# Side-chain swaps in a nanobody against an Actinomycetes RidA family protein

Target, a RidA family protein from Actinomycetes: MTITHINASAGATLTPAVVVGDLVYTAGQVGIDPTTGATPDDFAAEVELALEALESVLADAGSDLSSIVKASCFVTDISLVPVFNEVYRARIPEPRPARSTIEARLVPPYRFEIEVVARVRTATERRP

Starting nanobody, numbered sequentially along the chain: EVQLVESGGGLVQPGGSLRLSCTTSTSDYELIFNGWYRQAPGKQRELVASITFIARIYYADSMKGRFTISRDNARNTVFLEMNNLTTEDTAVYYCNARILNPKGTEKDYWGQGTQVTVSS

This is the structural model for those sequences.
Amino acid sequence: MTITHINASAGATLTPAVVVGDLVYTAGQVGIDPTTGATPDDFAAEVELALEALESVLADAGSDLSSIVKASCFVTDISLVPVFNEVYRARIPEPRPARSTIEARLVPPYRFEIEVVARVRTATERRP
Amino acid sequence: EVQLVESGGGLVQPGGSLRLSCTTSTSDYELIFNGWYRQAPGKQRELVASITFIARIYYADSMKGRFTISRDNARNTVFLEMNNLTTEDTAVYYCNARILNPKGTEKDYWGQGTQVTVSS
């Protein structure tokens, strides 16, 4: 079974995505605005950015948001889950993956983090 | 102390290429973001390209397909490969790094800039 490190770099603490066979394991994604490096005050915007980062990492590994099989989600405050769910349902297509959500202290300033296991797409399985 | 050192600027003819580099002087900090910005005479500084610690990349619309950002984490160096340059690309190019210090606070650092001049 082949293990491929996507976007690995010498000296980096983590690898953005690792492919094992036809499965993709992603690092935790957080809401960083790619144009400023900052995290927005608006929590919904933070979740949007994290999901955009997730989509980007999956694409680099030959996957996408519709190919997720398991999502592990972390919030700093469980009261944030309703807003998280609203954004999540808008971005993650049905049928949605298995999911766990827990409250945890995260590296400041992040209030939300997500990591997933997804399937790699093949060209014959991908719809245009 | 965190310092950014840019290099690779210079004079180039239209259609030419340049590779800019920017090295961060410390490894004690967690780098979360690098940006390349530019400022042409009489204009505001604008983002050209950026890369995060998870290798998520952004390009401003006018640079798509011509510029490539990359990073060597072992050397704490970010690069900007600029191809098919035009006179509109003439500017001072600035390196930016957003760094999380060991106490968990983050700060932006800027290089002094490197001049890129595209002229026949």

All structures and binding effects described here were predicted by computation, and none was measured.

## F33L

Swapping F33 in the binder's CDR1 for leucine gave a candidate that ranked lower than the starting design, which remained the template. The phenylalanine had rested against the target's loop residues T35, T36 and G37. With leucine the complex could not be placed reliably, suggesting that this loop needed the broad, flat ring.

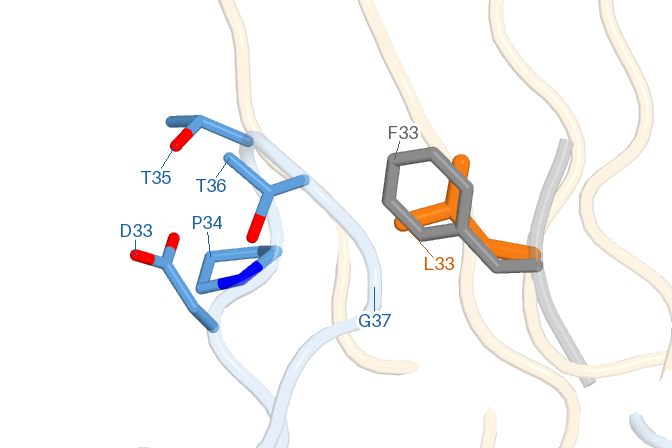
F33L beside target residues D33 to G37, with the old side chain gray, the new one orange and the target's residues blue. The close-ups each come from a single predicted structure, whose polar contacts are dashed; some don't hold up in repeat predictions, and the text doesn't count them.

## F33L and R98A

Combining F33L with R98A in CDR3 ranked far lower, and neither swap was kept. R98 had lain against the target's G37 and A38 and hydrogen-bonded to the G37 backbone, which an alanine side chain cannot do. The pose was again uncertain, but the steeper fall than with F33L alone suggested that the arginine mattered too.

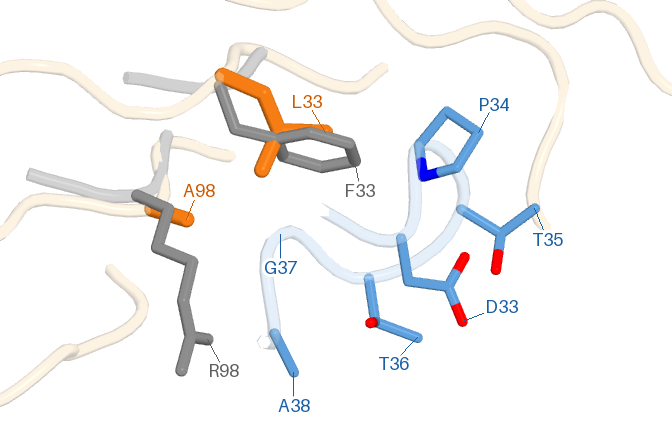
F33L and R98A with target residues D33 to A38.

## R56Y

With R56Y in CDR2, the candidate ranked about level with the template and was not adopted. Tyrosine preserved the arginine's contacts with the target's P34 and A53 and added S56, next to A53 on a helix. The positive charge therefore seemed dispensable, although the added contact brought no clear benefit.

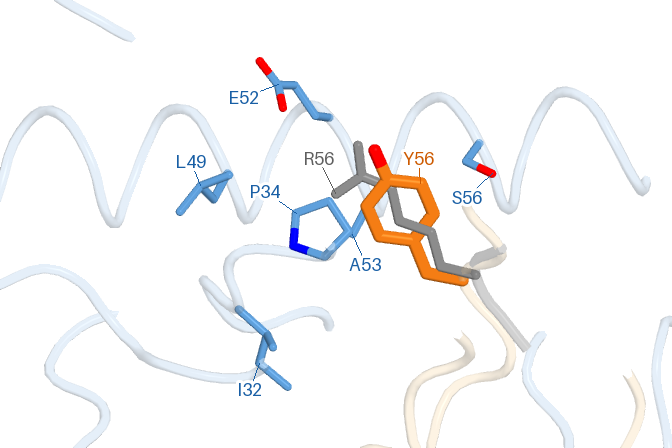
R56Y near target residues P34, A53 and S56.

## F33T

The F33T candidate ranked far worse and was dropped. The ring's packing against target T35 to G37 gave way to a complex with no dependable arrangement. Threonine is small and polar, and probably covered too little of the loop.

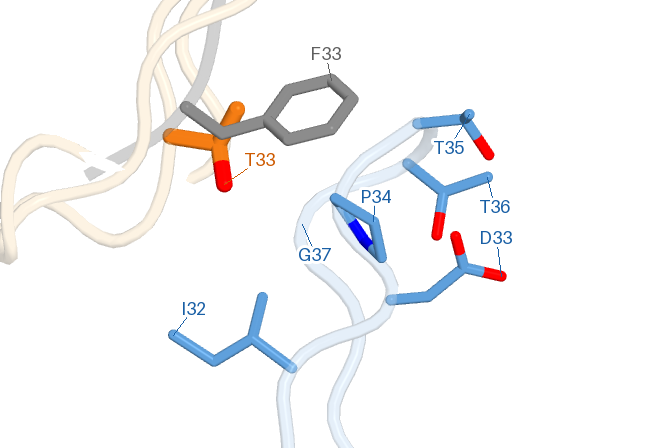
F33T beside target residues I32 to G37.

## E106Q

E106Q, in CDR3, was predicted to bind more tightly and became the template. Glutamate had only grazed the target's P109, whereas glutamine settled against it and hydrogen-bonded to Y110. A neutral amide is probably easier to bring against a proline-rich loop than a carboxylate, and it can donate hydrogen bonds as well as accept them.

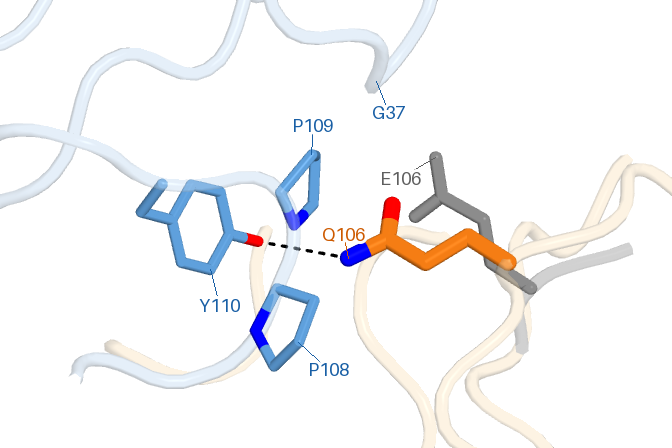
E106Q with target residues P108, P109 and Y110.

## A55N and R56D

Together, the CDR2 swaps A55N and R56D ranked far below the template and were discarded. Asparagine made firmer contact with the target's N7 than alanine had, but aspartate kept only a faint touch on A53 and S56, where arginine had packed. A short, charged side chain may have served that helix poorly, though neither swap was tested alone.

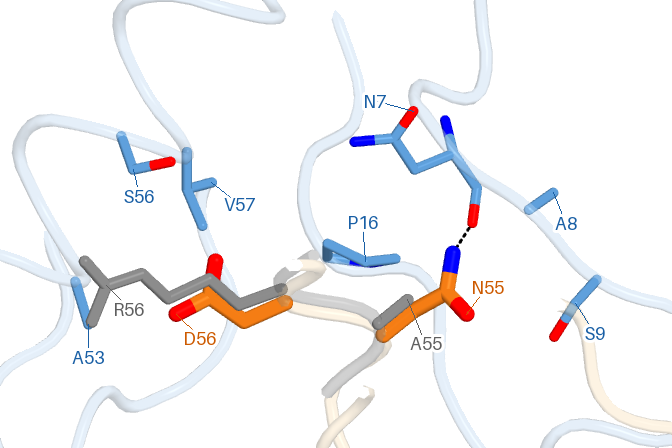
A55N and R56D near target residues N7, A53 and S56.

## I54T

I54T in CDR2 left the ranking essentially unchanged, so the template stood. Isoleucine had leaned on the target's L14, while threonine lay against Q29 and hydrogen-bonded to it. The binder's Q106 also gained a bond to the backbone of target P108. The new polar contacts apparently just offset the lost hydrophobic one.

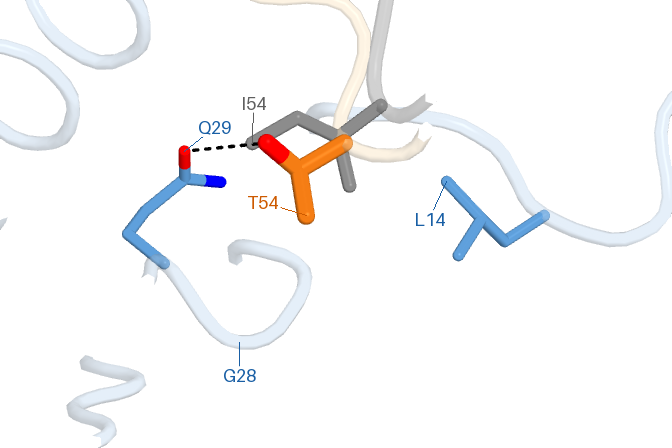
I54T with target residues L14, G28 and Q29.

## I32F and F33I

A candidate carrying I32F and F33I in CDR1 ranked far worse and was set aside. In the template, the binder's I32 had brushed the target's I32, G37 and Y110, while F33 covered P34 to G37. No trustworthy pose emerged after the swaps. Losing F33 may have been enough, but the new ring next door could also have contributed.

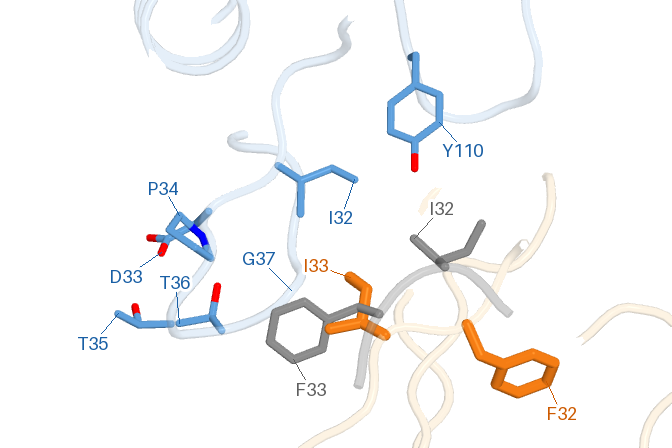
I32F and F33I with target residues I32 to G37 and Y110.

## I32Q and Y58H

The pairing of I32Q in CDR1 and Y58H in CDR2 ranked higher, and both swaps entered the template. Glutamine replaced isoleucine's glancing contacts with a hydrogen bond to the target's Y110. Histidine sat against target P34, where tyrosine had sat against T35, and the binder's Q106 gained a bond to the target's P108 backbone. A polar partner for Y110 was a plausible source of the gain, but the two swaps were not separated.

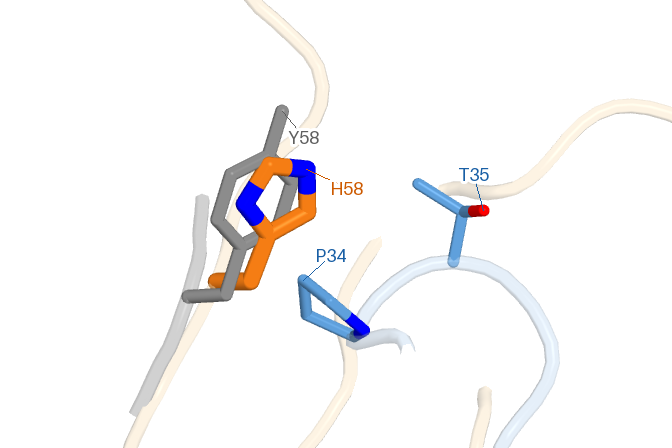
Y58H beside target residues P34 and T35.

## F53M and I54R

F53M with I54R, both in CDR2, was predicted to bind more weakly and was not retained. Arginine went well beyond isoleucine's light contacts: it hydrogen-bonded to the target's G28 backbone and, through its own backbone, to Q29, lay against V30 and formed a salt bridge with E113.

However, F53 had covered the target's hydrophobic L14, V30 and I32, and methionine merely skimmed L14. The binder's L100 also lost contact with target V107, while R56 gained P34. The lost packing, or the cost of burying a charge, may have outweighed the new bonds.

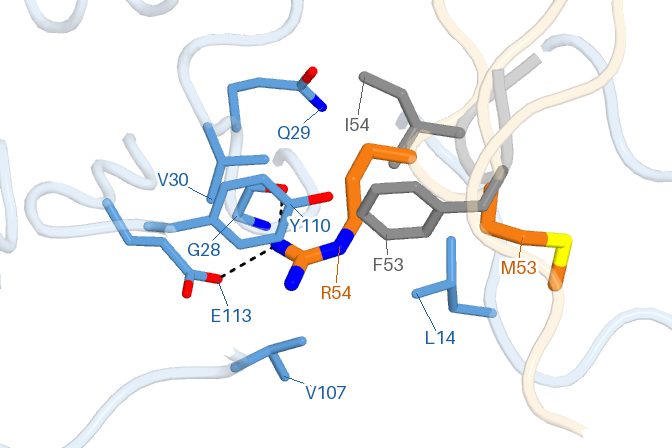
F53M and I54R among target residues L14, G28, Q29, V30 and E113.

## I54H and G104Q

The candidate with I54H and the CDR3 swap G104Q ranked worse, leaving the template as it was. Histidine lay against the target's P16 and Q29 and bonded to the G28 backbone, and glutamine firmed up glycine's marginal contact with target P108. These added contacts did not explain the decline.

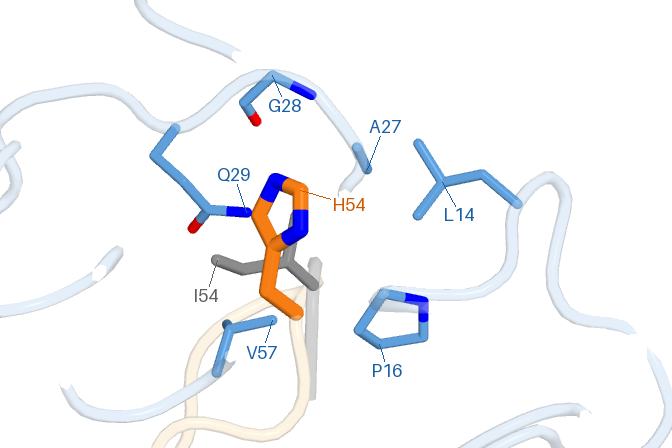
I54H with target residues P16, G28 and Q29.

## F33Q and S50M

F33Q combined with S50M in CDR2 ranked far lower, and both were abandoned. F33 had lain over the target's P34, T36 and G37, and S50 had hydrogen-bonded to the P34 backbone. The swaps removed both the ring and the hydroxyl, and the predicted pose became unreliable. Either loss could have loosened the hold on this loop.

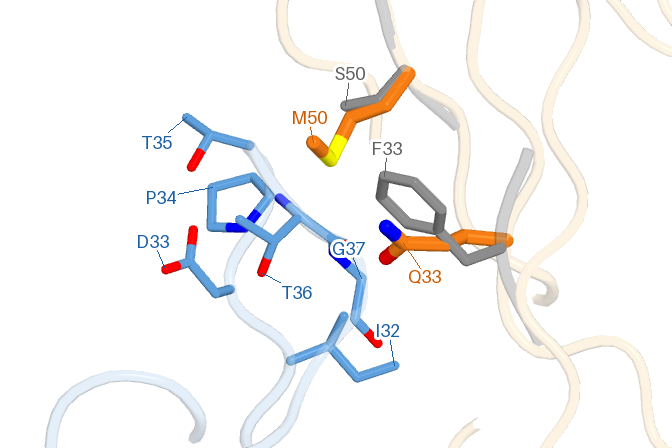
F33Q and S50M, laid onto the earlier design's pose, beside target residues I32 to G37.

## F33W

With F33W, the candidate ranked far worse, so phenylalanine stayed. Tryptophan kept the packing on target T36 and G37 and traded packing on P34 for a bond to its backbone, while the binder's H58 picked up T35. Nothing in these contacts accounted for so large a drop. The larger ring may simply have fitted less well; being aromatic was evidently not enough.

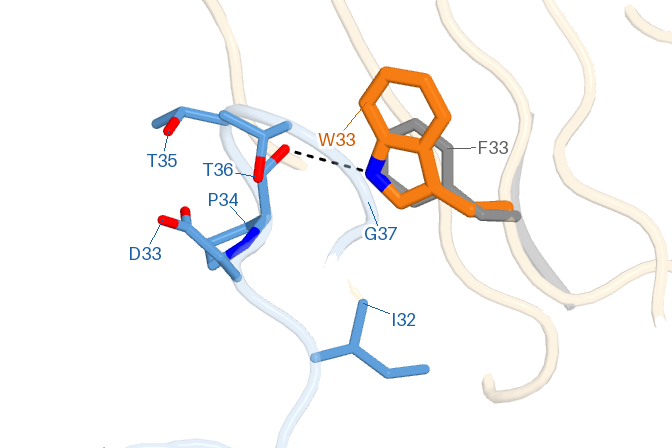
F33W beside target residues I32 to G37.

## R56Y and I57R

R56Y, this time with its CDR2 neighbor I57R, ranked better and became the template. Tyrosine extended the old contact with target A53 to S56. R57 only brushed the target's N7, at a position where isoleucine had made no lasting contact.

Elsewhere, the binder's A55 settled against target N7, and the backbones of framework residues R71 and N73 hydrogen-bonded to target S9. This suggested a closer fit along the target's N-terminal segment. R56Y alone had been neutral on an earlier template, but I57R was never tested alone, so the gain could not be assigned to either.

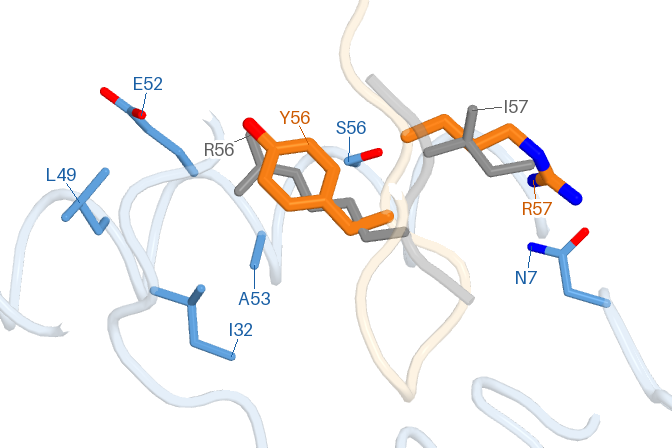
R56Y and I57R near target residues N7, A53 and S56.

## I54M

The I54M candidate ranked much like the template and was not carried forward. Methionine turned isoleucine's loose contacts into packing against the target's L14, P16 and A27, but the binder's F53 lost its contact with L14. The two neighbors may have competed for the same surface.

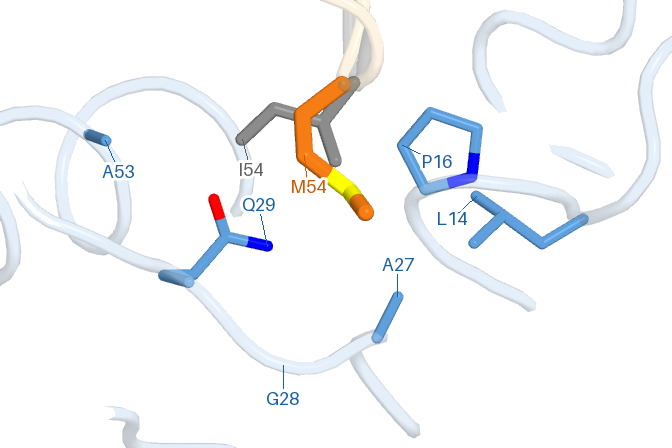
I54M with target residues L14, P16 and A27.

## E30R

E30R in CDR1 ranked lower and was left out. Glutamate had made only a slight contact with the target's T13, and arginine found no consistent partner. So small a loss did little to explain the result, though the charge reversal may have affected the CDR1 loop itself.

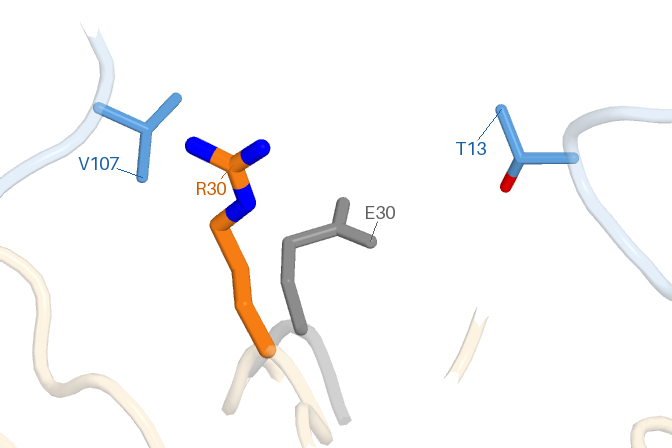
E30R near target residues T13 and V107.

## The resulting design

The best design came from the R56Y and I57R candidate and also carried I32Q, Y58H and E106Q. It ranked far higher than the start, and its interface was predicted with confidence.

Final sequence: EVQLVESGGGLVQPGGSLRLSCTTSTSDYELQFNGWYRQAPGKQRELVASITFIAYRHYADSMKGRFTISRDNARNTVFLEMNNLTTEDTAVYYCNARILNPKGTQKDYWGQGTQVTVSS

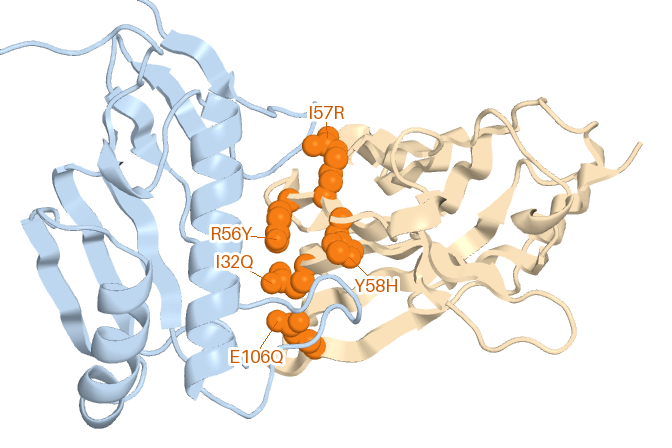
The whole final complex, with the target pale blue, the binder pale orange and the side chains that differ from the start as orange spheres.

## What the predictions favored against this target

The predictions favored a close hold on the target's I32 to A38 loop. Phenylalanine at binder position 33 was central, and every candidate that replaced it ranked lower, whether with an aliphatic, polar or larger aromatic residue. Around it, the binder's S50, Y37 and R98 hydrogen-bonded to the backbones of target P34, T35 and G37, respectively, while L47, T52 and H58 added packing.

Hydrophobic side chains covered the nearby nonpolar surfaces, with binder F53 on target L14, V30 and I32, and binder L100 on target V107. At the target's P108 to Y110 loop, the predictions favored neutral amides: glutamine at binder position 106 helped by itself, and glutamine at 32 belonged to an improving pair.

The target's helix at A53 and S56 accepted arginine or tyrosine at binder position 56. Its N7 to A12 segment was held by the binder's A55, R71, N73 and A74, with the hydrogen bonds made largely through backbone atoms. Binder position 54 tolerated isoleucine, threonine or methionine.

The predictions argued against replacing F33, trimming R98 or introducing E30R. They also disfavored S50M, F53M, R56D, I54R and I54H, although these were seen only in pairs. Extra contacts alone were a poor guide, since several candidates gained them and ranked no higher.